Side-chain changes in an antibody Fv against the cyclin-dependent kinases regulatory subunit

The binder covered a small surface of helix and loop on the eukaryotic cyclin-dependent kinases regulatory subunit, where leucines lay beside acidic and basic side chains. All structures and binding outcomes described here were computational predictions, not measured results.

Target sequence: MPSAPHYSSKYYDDKYEYRHVILPSEISSLIPRDVLLTEDECRKLGIRQSDGWEHYANHKPEPHILLFRRPHSGIPNDVDYL

Starting antibody Fv: VH: QVQLQESGPGLVKPSETLSLTCTVSGFSVSGYSSHWVRQAPGKGLEWLGVITSGGTTSYNTPFTSRLTISVDTSKNQFSLKLSSVTAADTAVYYCAREDSDGLDHWGQGTLVTVSS VL: EIVLTQSPDFQSVTPKEKVTITCRASQSVLIFLHWYQQKPDQSPKLLIKHAKELQSGIPSRFSGSGSGTDFTLTINSLEAEDAATYYCQQDLLRPYTFGQGTKLEIK

Backbone model:
Amino acid sequence: MPSAPHYSSKYYDDKYEYRHVILPSEISSLIPRDVLLTEDECRKLGIRQSDGWEHYANHKPEPHILLFRRPHSGIPNDVDYL
Amino acid sequence: QVQLQESGPGLVKPSETLSLTCTVSGFSVSGYSSHWVRQAPGKGLEWLGVITSGGTTSYNTPFTSRLTISVDTSKNQFSLKLSSVTAADTAVYYCAREDSDGLDHWGQGTLVTVSS
Amino acid sequence: EIVLTQSPDFQSVTPKEKVTITCRASQSVLIFLHWYQQKPDQSPKLLIKHAKELQSGIPSRFSGSGSGTDFTLTINSLEAEDAATYYCQQDLLRPYTFGQGTKLEIK
């Protein structure tokens, strides 16, 4: 069983870029239900992302999947926004 | 050289707002996370909350409705406001700096008494 | 909320003895456990960070160990100036919490 988080590709709307992170059970079991983590808490739990990613929601059907967003300055051509 | 100093009124009436300022020197408040911790007389330490270098606040659960932590980078200060105080809020209040590795520098503390 | 329980609450100790203080977390805090010393009428002082990393300026008679839920602060060859209250603290997850404290007094 892998013990590292799994990171999705990015997707976009007009304001934000998004990704989700799938936590291994050893890490997800530490997190209280329905809690949004700070950037620092994410790093301590082993989630490795560049600066500015906000944990804004959990995936309701599978709460070990954390949803992240951050503001963007432009949408790359031919990405999931379309 | 790194120093933090709490200031503010030592006596606050019940139901009013406790207001404290931490003035820092030897570092920029914008570069670190800034914490408030209190200690009731004869009791242990209680974490109140933090404002991060990015300006995000987080508060301990009993204080989420009454506590505001803010920063003034131009004065190199951060502050605490605790509304609707009672005698249970009587404590020594400490400001502290976090450098990724715990609270490495603390102010000397200021006693705030809540009394009629 | 992660509860940190220290043991003992109080210990009367003789100089030059080895002293151990334990901190048990209600769930794993990984390595994000710190130790503070507070002498009477003084601010807390960071001793040990990340369970076992000695803070700059702290005497080598202090050491820390553990990870997960079980942590120990050790003072080898206690000195009179070590009479203080010791706190563990976790900062893995909010709210950040302290143990209830362990008071050491000199016999």
């Amino acid at each position: 069983m892998p013990s590292a988080p799994h990171y999705s590709s990015k997707y976009y709307d007009d304001k934000y870029e998004y990704r989700h992170v799938i936590l291994p059970s050893e890490i997800s079991s530490l997190i209280p239900r329905d809690v949004l983590l700070t950037e620092d808490e994410c790093r301590k739990l082993g989630i490795r992302q560049s600066d500015g990613w906000e944990h804004y929601a959990n995936h309701k059907p599978e709460p070990h999947i954390l949803l992240f967003r951050r503001p963007h300055s432009g949408i790359p051509n031919d990405v999931d926004y379309l | 050289q790194v120093q933090l100093q709490e200031s503010g009124p030592g006596l606050v009436k019940p139901s009013e707002t406790l207001s404290l300022t931490c003035t820092v020197s030897g570092f920029s408040v914008s570069g670190y996370s800034s914490h408030w911790v209190r200690q009731a007389p004869g009791k242990g330490l209680e974490w109140l909350g933090v404002i991060t270098s990015g300006g995000t606040t987080s508060y301990n659960t009993p204080f989420t409705s009454r506590l505001t932590i803010s920063v003034d980078t131009s004065k190199n200060q951060f502050s605490l406001k605790l509304s609707s105080v009672t005698a249970a809020d009587t404590a020594v209040y400490y400001c502290a700096r976090e450098d990724s590795d715990g609270l490495d520098h603390w102010g000397q503390g200021t006693l705030v008494t809540v009394s009629s | 909320e992660i509860v940190l329980t220290q043991s003992p609450d109080f210990q009367s100790v003789t100089p030059k003895e080895k002293v151990t203080i334990t901190c048990r977390a209600s769930q794993s805090v990984l390595i994000f456990l710190h130790w503070y010393q507070q002498k009477p009428d003084q601010s807390p002082k960071l001793l040990i960070k990340h369970a076992k990393e000695l803070q700059s300026g702290i005497p080598s008679r202090f050491s820390g160990s553990g990870s997960g839920t079980d942590f120990t602060l050790t003072i080898n060859s206690l000195e009179a100036e070590d009479a203080a209250t010791y706190y563990c603290q976790q900062d893995l997850l909010r709210p950040y919490t302290f143990g209830q404290g362990t008071k050491l007094e000199i016999k």

Residues are numbered sequentially along each chain, not by an antibody convention. In the starting design, the light chain made most of the contact. Its CDR-L1 loop reached target Leu30 and Lys44, while CDR-L3 lay against target Leu36, Thr38, Glu41, Lys44 and Leu45. Heavy-chain Glu98, in CDR-H3, sat near target Asp40. Each variant was made from the best design so far, called the template, and compared with it.

1. Light-chain Phe32, which rested against target Lys44, was changed to Met, and light-chain Leu93, which lay against target Glu41, to Phe. By the model, the variant was less likely to bind, and the starting design remained the template. No reliable pose was obtained, so the loss could not be traced to a contact or to either change.

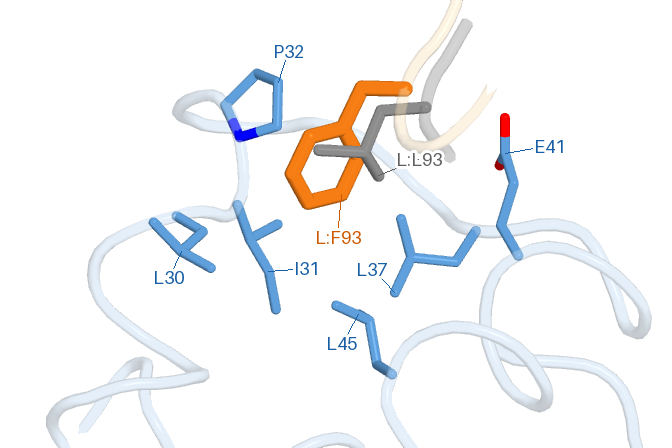
Light-chain Leu93 (gray) to Phe (orange), with target residues including Leu30, Pro32, Leu37, Glu41 and Leu45 in blue. The close-ups each come from a single predicted structure, whose polar contacts are dashed; the description keeps to bonds found in a majority of the models.

2. Light-chain Leu92 to Phe was paired with light-chain Arg94 to Ser. The leucine had touched target Lys44 and Leu45, while the arginine had hydrogen-bonded to the backbone of target Leu36, touched Thr38 and formed a salt bridge with Glu41. The model judged binding far less likely and could not place the variant with confidence. Either added bulk or lost polar bonds could have been responsible.

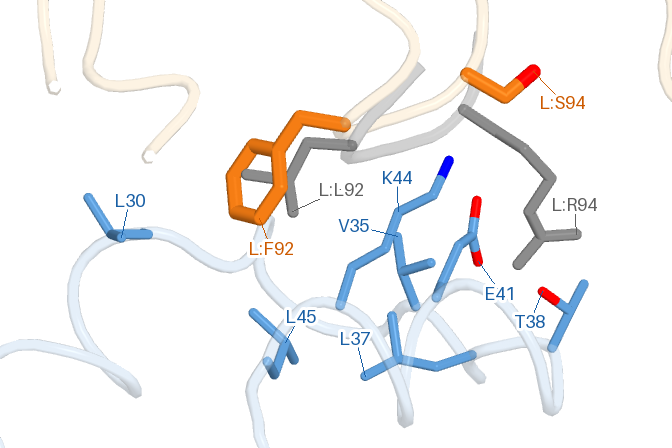
Light-chain Leu92 to Phe and Arg94 to Ser, near target Thr38, Glu41, Lys44 and Leu45.

3. Light-chain Asp91, which held target Lys44 through a salt bridge and a backbone hydrogen bond, was changed to Ser. This variant was predicted to be more likely to bind and became the template. Ser91 kept the backbone bond, and heavy-chain Asp101 took over the salt bridge, although it also came near target Asp40. One acidic partner for the lysine may have been enough on a surface with acidic groups of its own.

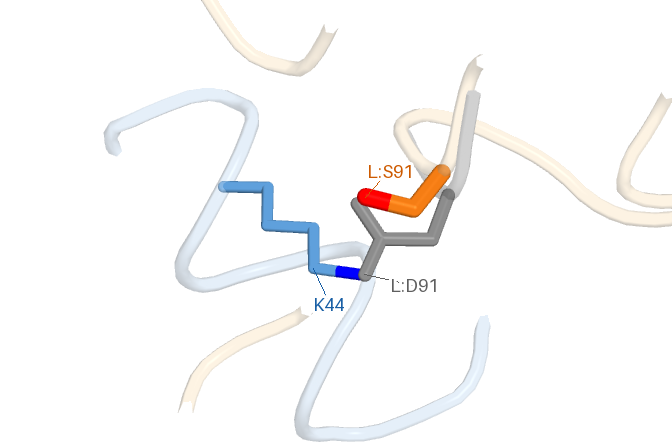
Light-chain Asp91 to Ser, with target Lys44.

4. Light-chain Leu92, seated against target Lys44 and Leu45, was changed to Phe on its own. Binding became far less likely in the model, and no dependable pose emerged. The rigid ring probably fitted this spot less well than the smaller, branched leucine, which could also account for the result of variant 2.

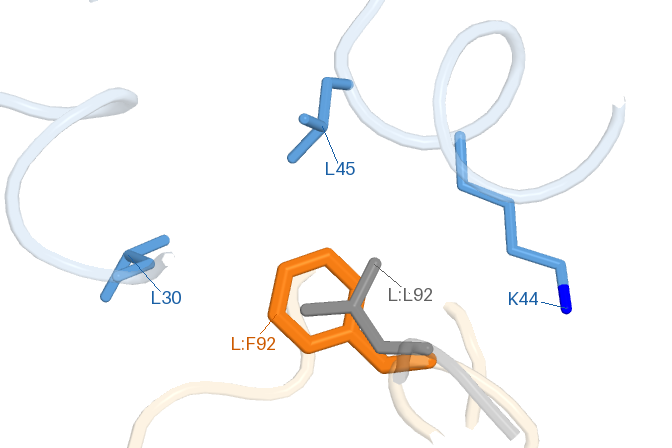
Light-chain Leu92 to Phe, with target Leu30, Lys44 and Leu45.

5. Light-chain Leu93, in contact with target Glu41, was changed to Phe alone. The model rated the variant less likely to bind than the template. The ring reached target Leu30, Ile31, Pro32, Leu37, Glu41 and Leu45, but neighbouring light-chain Leu92 lost its contact with Leu45. The wider footprint seemed to come at the expense of more useful packing.

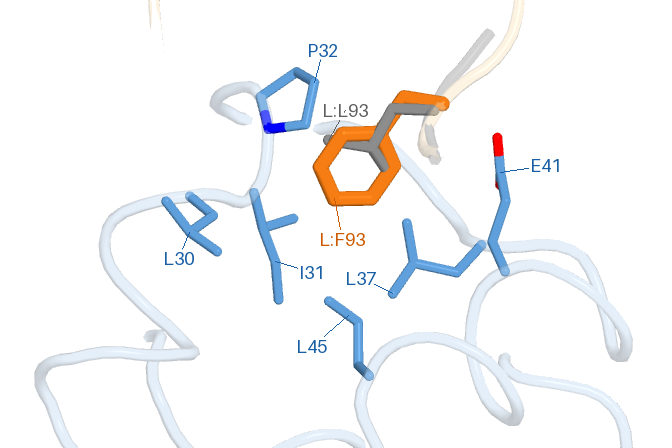
Light-chain Leu93 to Phe, among target Leu30, Ile31, Pro32, Leu37, Glu41 and Leu45.

6. Light-chain Leu92 to Asn put an amide where the leucine had met target Lys44 and Leu45. The result was far less likely to bind, by the model, and had no trustworthy pose. Asparagine is close to leucine in size but polar, which suggested that this position needed hydrophobic character as well as a suitable shape.

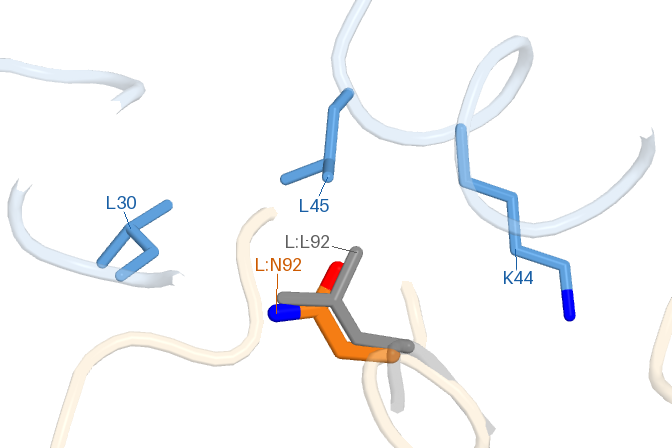
Light-chain Leu92 to Asn, laid onto the earlier design's pose beside target Leu30, Lys44 and Leu45.

7. Heavy-chain Gly102, which had no persistent target contact, was changed to Ala, and light-chain Ser91, whose backbone bonded to target Lys44, to Arg. The model found the pair more likely to bind, and both entered the template. Arg91 formed a salt bridge with target Asp40 but lost the backbone bond and sat near the like charge of Lys44. Light-chain Leu30 also parted from target Leu30. The new bridge may have helped, or Ala102, still without steady contact, may have stiffened CDR-H3.

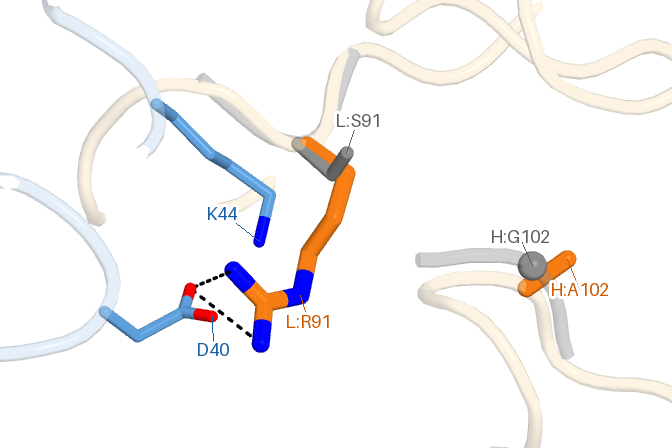
Light-chain Ser91 to Arg and heavy-chain Gly102 to Ala, with target Asp40 and Lys44.

8. In CDR-L1, light-chain Ser28, which only grazed target Leu30, was changed to Ile. The predicted likelihood of binding fell, and the serine stayed. Isoleucine did settle against target Leu30, so the contacts did not explain the loss. A small polar residue may simply have suited this edge of the interface better.

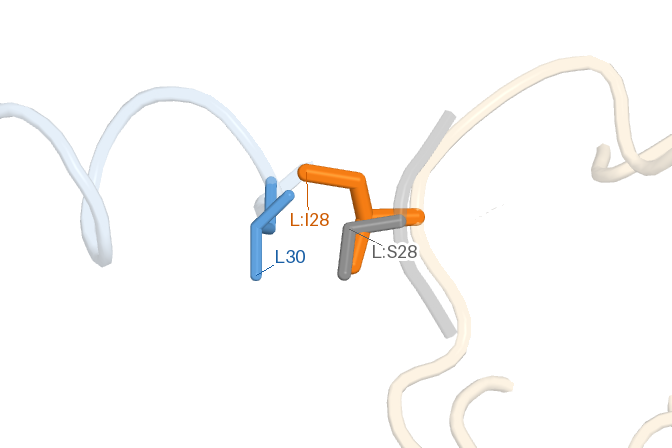
Light-chain Ser28 to Ile, with target Leu30.

9. Light-chain Arg91, paired with target Asp40 and close to Lys44, was returned to Ser, and light-chain Tyr96, which brushed target Glu41, was changed to Trp. By the model, this variant was more likely to bind, and it became the template. Ser91 regained its backbone bond to target Lys44, which Trp96 touched only lightly. Heavy-chain Asp101 gained a salt bridge with target Arg43, light-chain Leu30 again met target Leu30, and heavy-chain Glu98 came near target Asp40. The gain may have reflected a better seating of the loops, though neither change was tested alone.

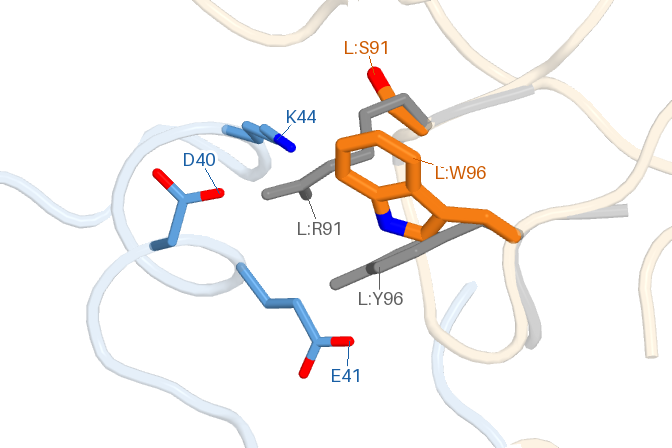
Light-chain Arg91 to Ser and Tyr96 to Trp, with target Asp40, Glu41 and Lys44.

10. Light-chain Arg94 to Glu reversed the charge of the residue that engaged target Glu41, Thr38 and the backbone of Leu36. The model made this variant far less likely to bind and gave it no reliable placement. Glutamate would probably have repelled Glu41, and its side chain could not donate a hydrogen bond to the target backbone as arginine could.

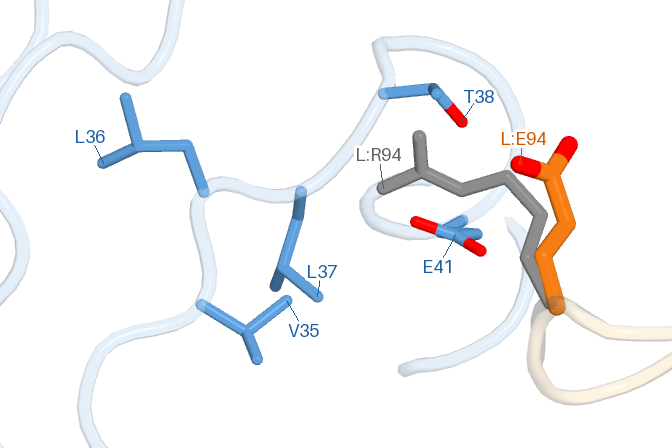
Light-chain Arg94 to Glu, laid onto the earlier design's pose beside target Leu36, Thr38 and Glu41.

11. Light-chain Phe32 to Trp was combined with light-chain Leu92 to Lys. Both original residues had rested against target Lys44, and the leucine also against Leu45. Binding was computed to be far less likely, and the pose was uncertain. A positive charge beside target Lys44 was a plausible cause, although the larger ring at light-chain position 32 may have contributed.

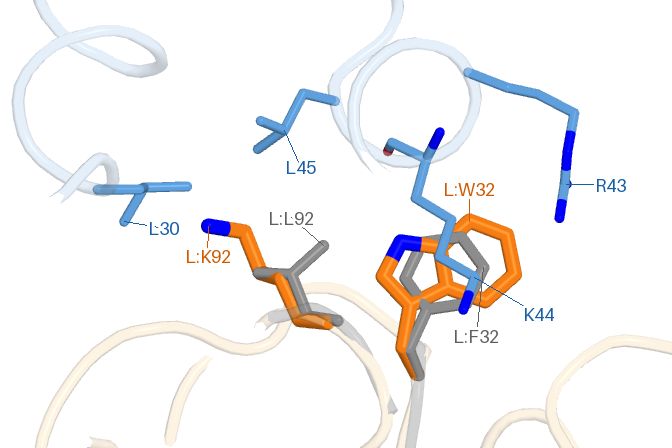
Light-chain Leu92 to Lys and Phe32 to Trp, laid onto the earlier design's pose near target Arg43, Lys44 and Leu45.

12. Light-chain Leu30, which touched target Leu30, was changed to Phe, and light-chain Arg94, which engaged target Leu36, Thr38 and Glu41, to Asn. The variant came out less likely to bind in the model. Phe30 reached target Leu30 and Leu45, and light-chain Gln27 added packing against target Leu30. Asn94 kept the backbone bond and packing with Glu41 but lost the salt bridge and the other contacts. Those losses may have outweighed the added hydrophobic contact.

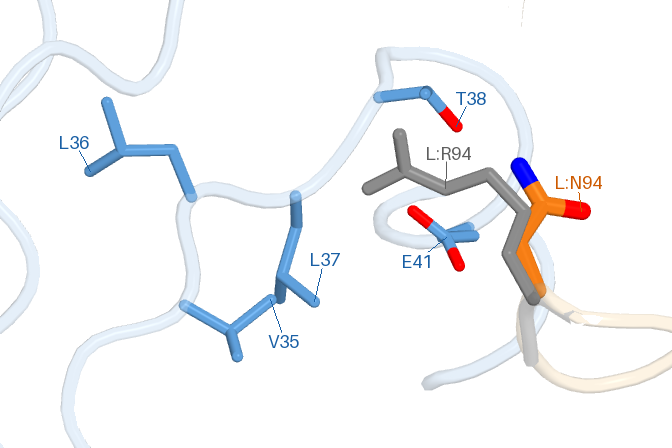
Light-chain Arg94 to Asn, near target Leu36, Thr38 and Glu41.

13. Light-chain Leu92, still against target Lys44 and Leu45, was changed to Phe in the template from variant 9. The model scored it as less likely to bind, a smaller setback than in variant 4. This time a pose was obtained, with the ring touching target Leu30 as well as Lys44 and Leu45. Shape appeared to matter more here than the extent of contact.

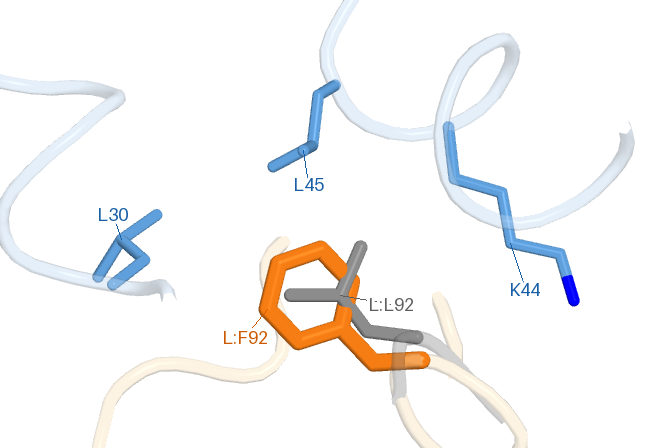
Light-chain Leu92 to Phe, beside target Leu30, Lys44 and Leu45.

14. Light-chain Leu30 to Asp and light-chain Arg94 to Val replaced, respectively, a hydrophobic partner of target Leu30 and the salt-bridge partner of target Glu41. According to the model, the variant was far less likely to bind, and its position on the target was unresolved. Aspartate would be a poor match for a leucine, and valine lacks arginine's reach and charge, so both changes may have been costly.

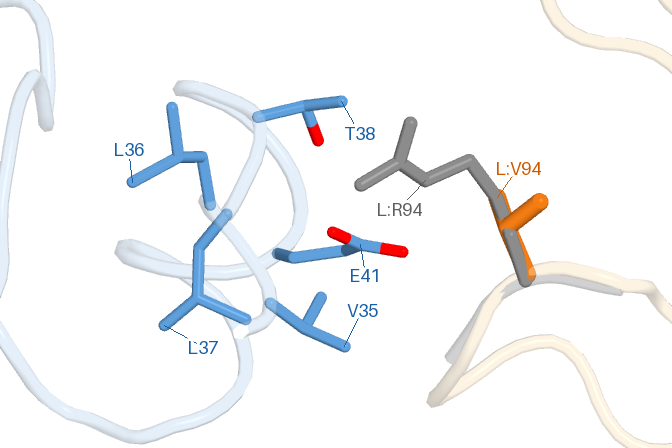
Light-chain Arg94 to Val, laid onto the earlier design's pose beside target Leu36, Thr38 and Glu41.

15. Light-chain Ser28, in glancing contact with target Leu30, was changed to Phe. The modelled chance of binding dropped. The ring made little contact itself, and light-chain Leu30 lost its packing against target Leu30. Together with variant 8, this suggested that hydrophobic bulk at light-chain position 28 did not suit the loop.

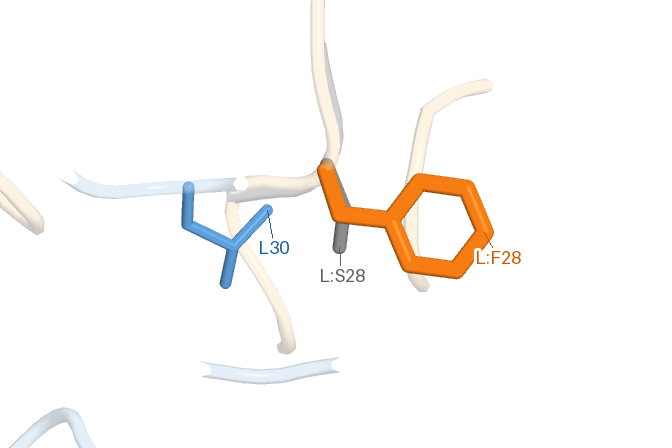
Light-chain Ser28 to Phe, with target Leu30.

16. Heavy-chain Glu98, which lay near the like charge of target Asp40, was changed to Phe. By the model, binding was less likely, and the glutamate was retained. Phe98 made no lasting target contact. Removing a repulsion might have been expected to help, so the contacts did not account for this result.

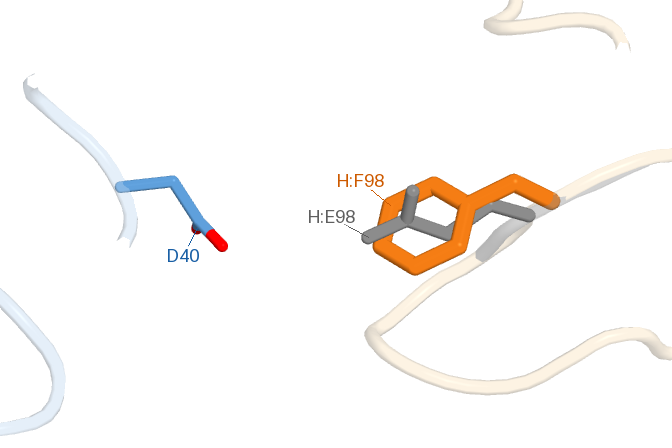
Heavy-chain Glu98 to Phe, with target Asp40.

17. Light-chain Leu92 to Asn and light-chain Leu93 to Tyr altered the adjacent leucines that covered target Lys44, Leu45 and Glu41. The model rated this variant far less likely to bind and found no convincing pose. Asn92 alone had been similarly damaging on an earlier template, so it may have sufficed here, and the effect of the tyrosine remained unknown.

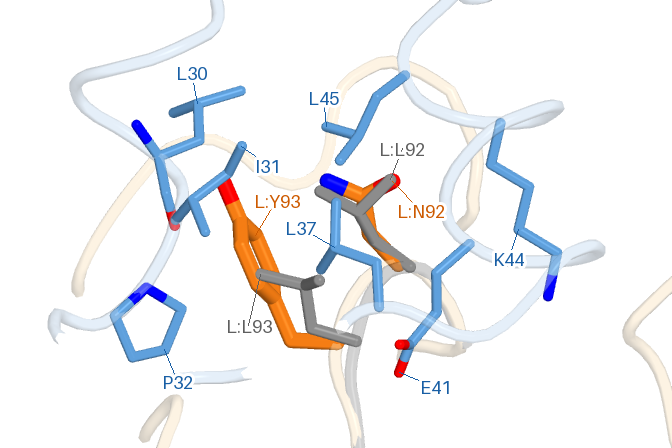
Light-chain Leu92 to Asn and Leu93 to Tyr, laid onto the earlier design's pose near target Leu37, Glu41, Lys44 and Leu45.

18. Heavy-chain Asp101, which formed salt bridges with target Arg43 and Lys44, was changed to Glu, and light-chain Ser91, backbone-bonded to Lys44, to Tyr. The variant was predicted to be less likely to bind. Glu101 kept the Lys44 bridge but lost that to Arg43 and pressed against target Asp40. Tyr91 added packing against Lys44, and light-chain Leu92 added a backbone bond to it. Light-chain Arg94, however, lost its bond to target Leu36 and its packing against Glu41. One or both larger side chains may have shifted the binder on the site.

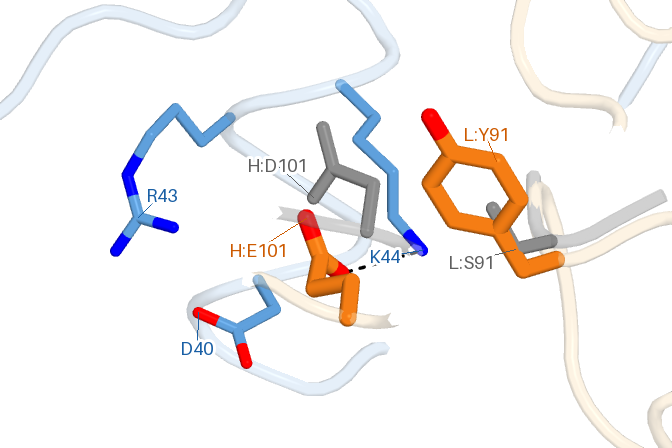
Heavy-chain Asp101 to Glu and light-chain Ser91 to Tyr, with target Asp40, Arg43 and Lys44.

The best design was variant 9, which differed from the start by heavy-chain Gly102 to Ala, light-chain Asp91 to Ser and light-chain Tyr96 to Trp. By the model, it was far more likely to bind than the starting design, and its interface was predicted with confidence.

Final design: VH: QVQLQESGPGLVKPSETLSLTCTVSGFSVSGYSSHWVRQAPGKGLEWLGVITSGGTTSYNTPFTSRLTISVDTSKNQFSLKLSSVTAADTAVYYCAREDSDALDHWGQGTLVTVSS VL: EIVLTQSPDFQSVTPKEKVTITCRASQSVLIFLHWYQQKPDQSPKLLIKHAKELQSGIPSRFSGSGSGTDFTLTINSLEAEDAATYYCQQSLLRPWTFGQGTKLEIK

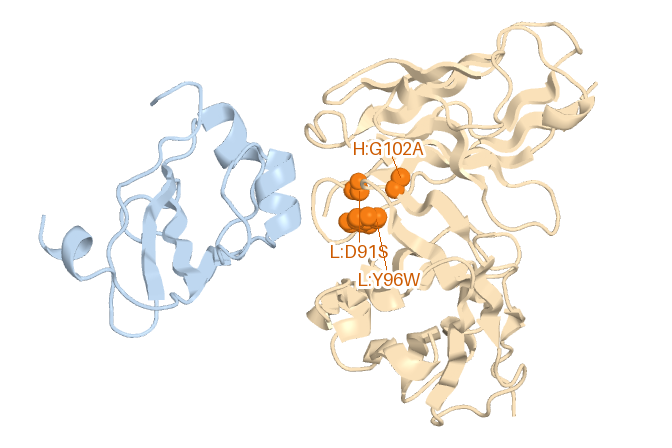
The whole final complex, with the target in pale blue, the binder in pale orange and the side chains that differ from the start as orange spheres.

For this target, the predictions favored an interface carried by CDR-L3. Light-chain position 92 was best as leucine, a branched hydrophobic side chain against target Lys44 and Leu45, and every variant with an aromatic, polar or charged residue there fared worse. Light-chain position 94 was best as arginine, long and positive enough to pair with target Glu41 while reaching the backbone of Leu36. Around target Lys44, the preferred arrangement had serine rather than aspartate at light-chain position 91, light-chain Phe32 alongside, and heavy-chain Asp101 bridging both Arg43 and Lys44. Heavy-chain Ala102 and light-chain Trp96 were favored in combination despite little direct contact, though their separate roles were not established.

The predictions also favored keeping the leucines at light-chain positions 30 and 93 and the glutamate at heavy-chain position 98. They argued against a negative charge facing target Glu41 and against added bulk at light-chain positions 28, 92 and 93, where larger side chains often touched more of the target yet left the design less likely to bind in the model.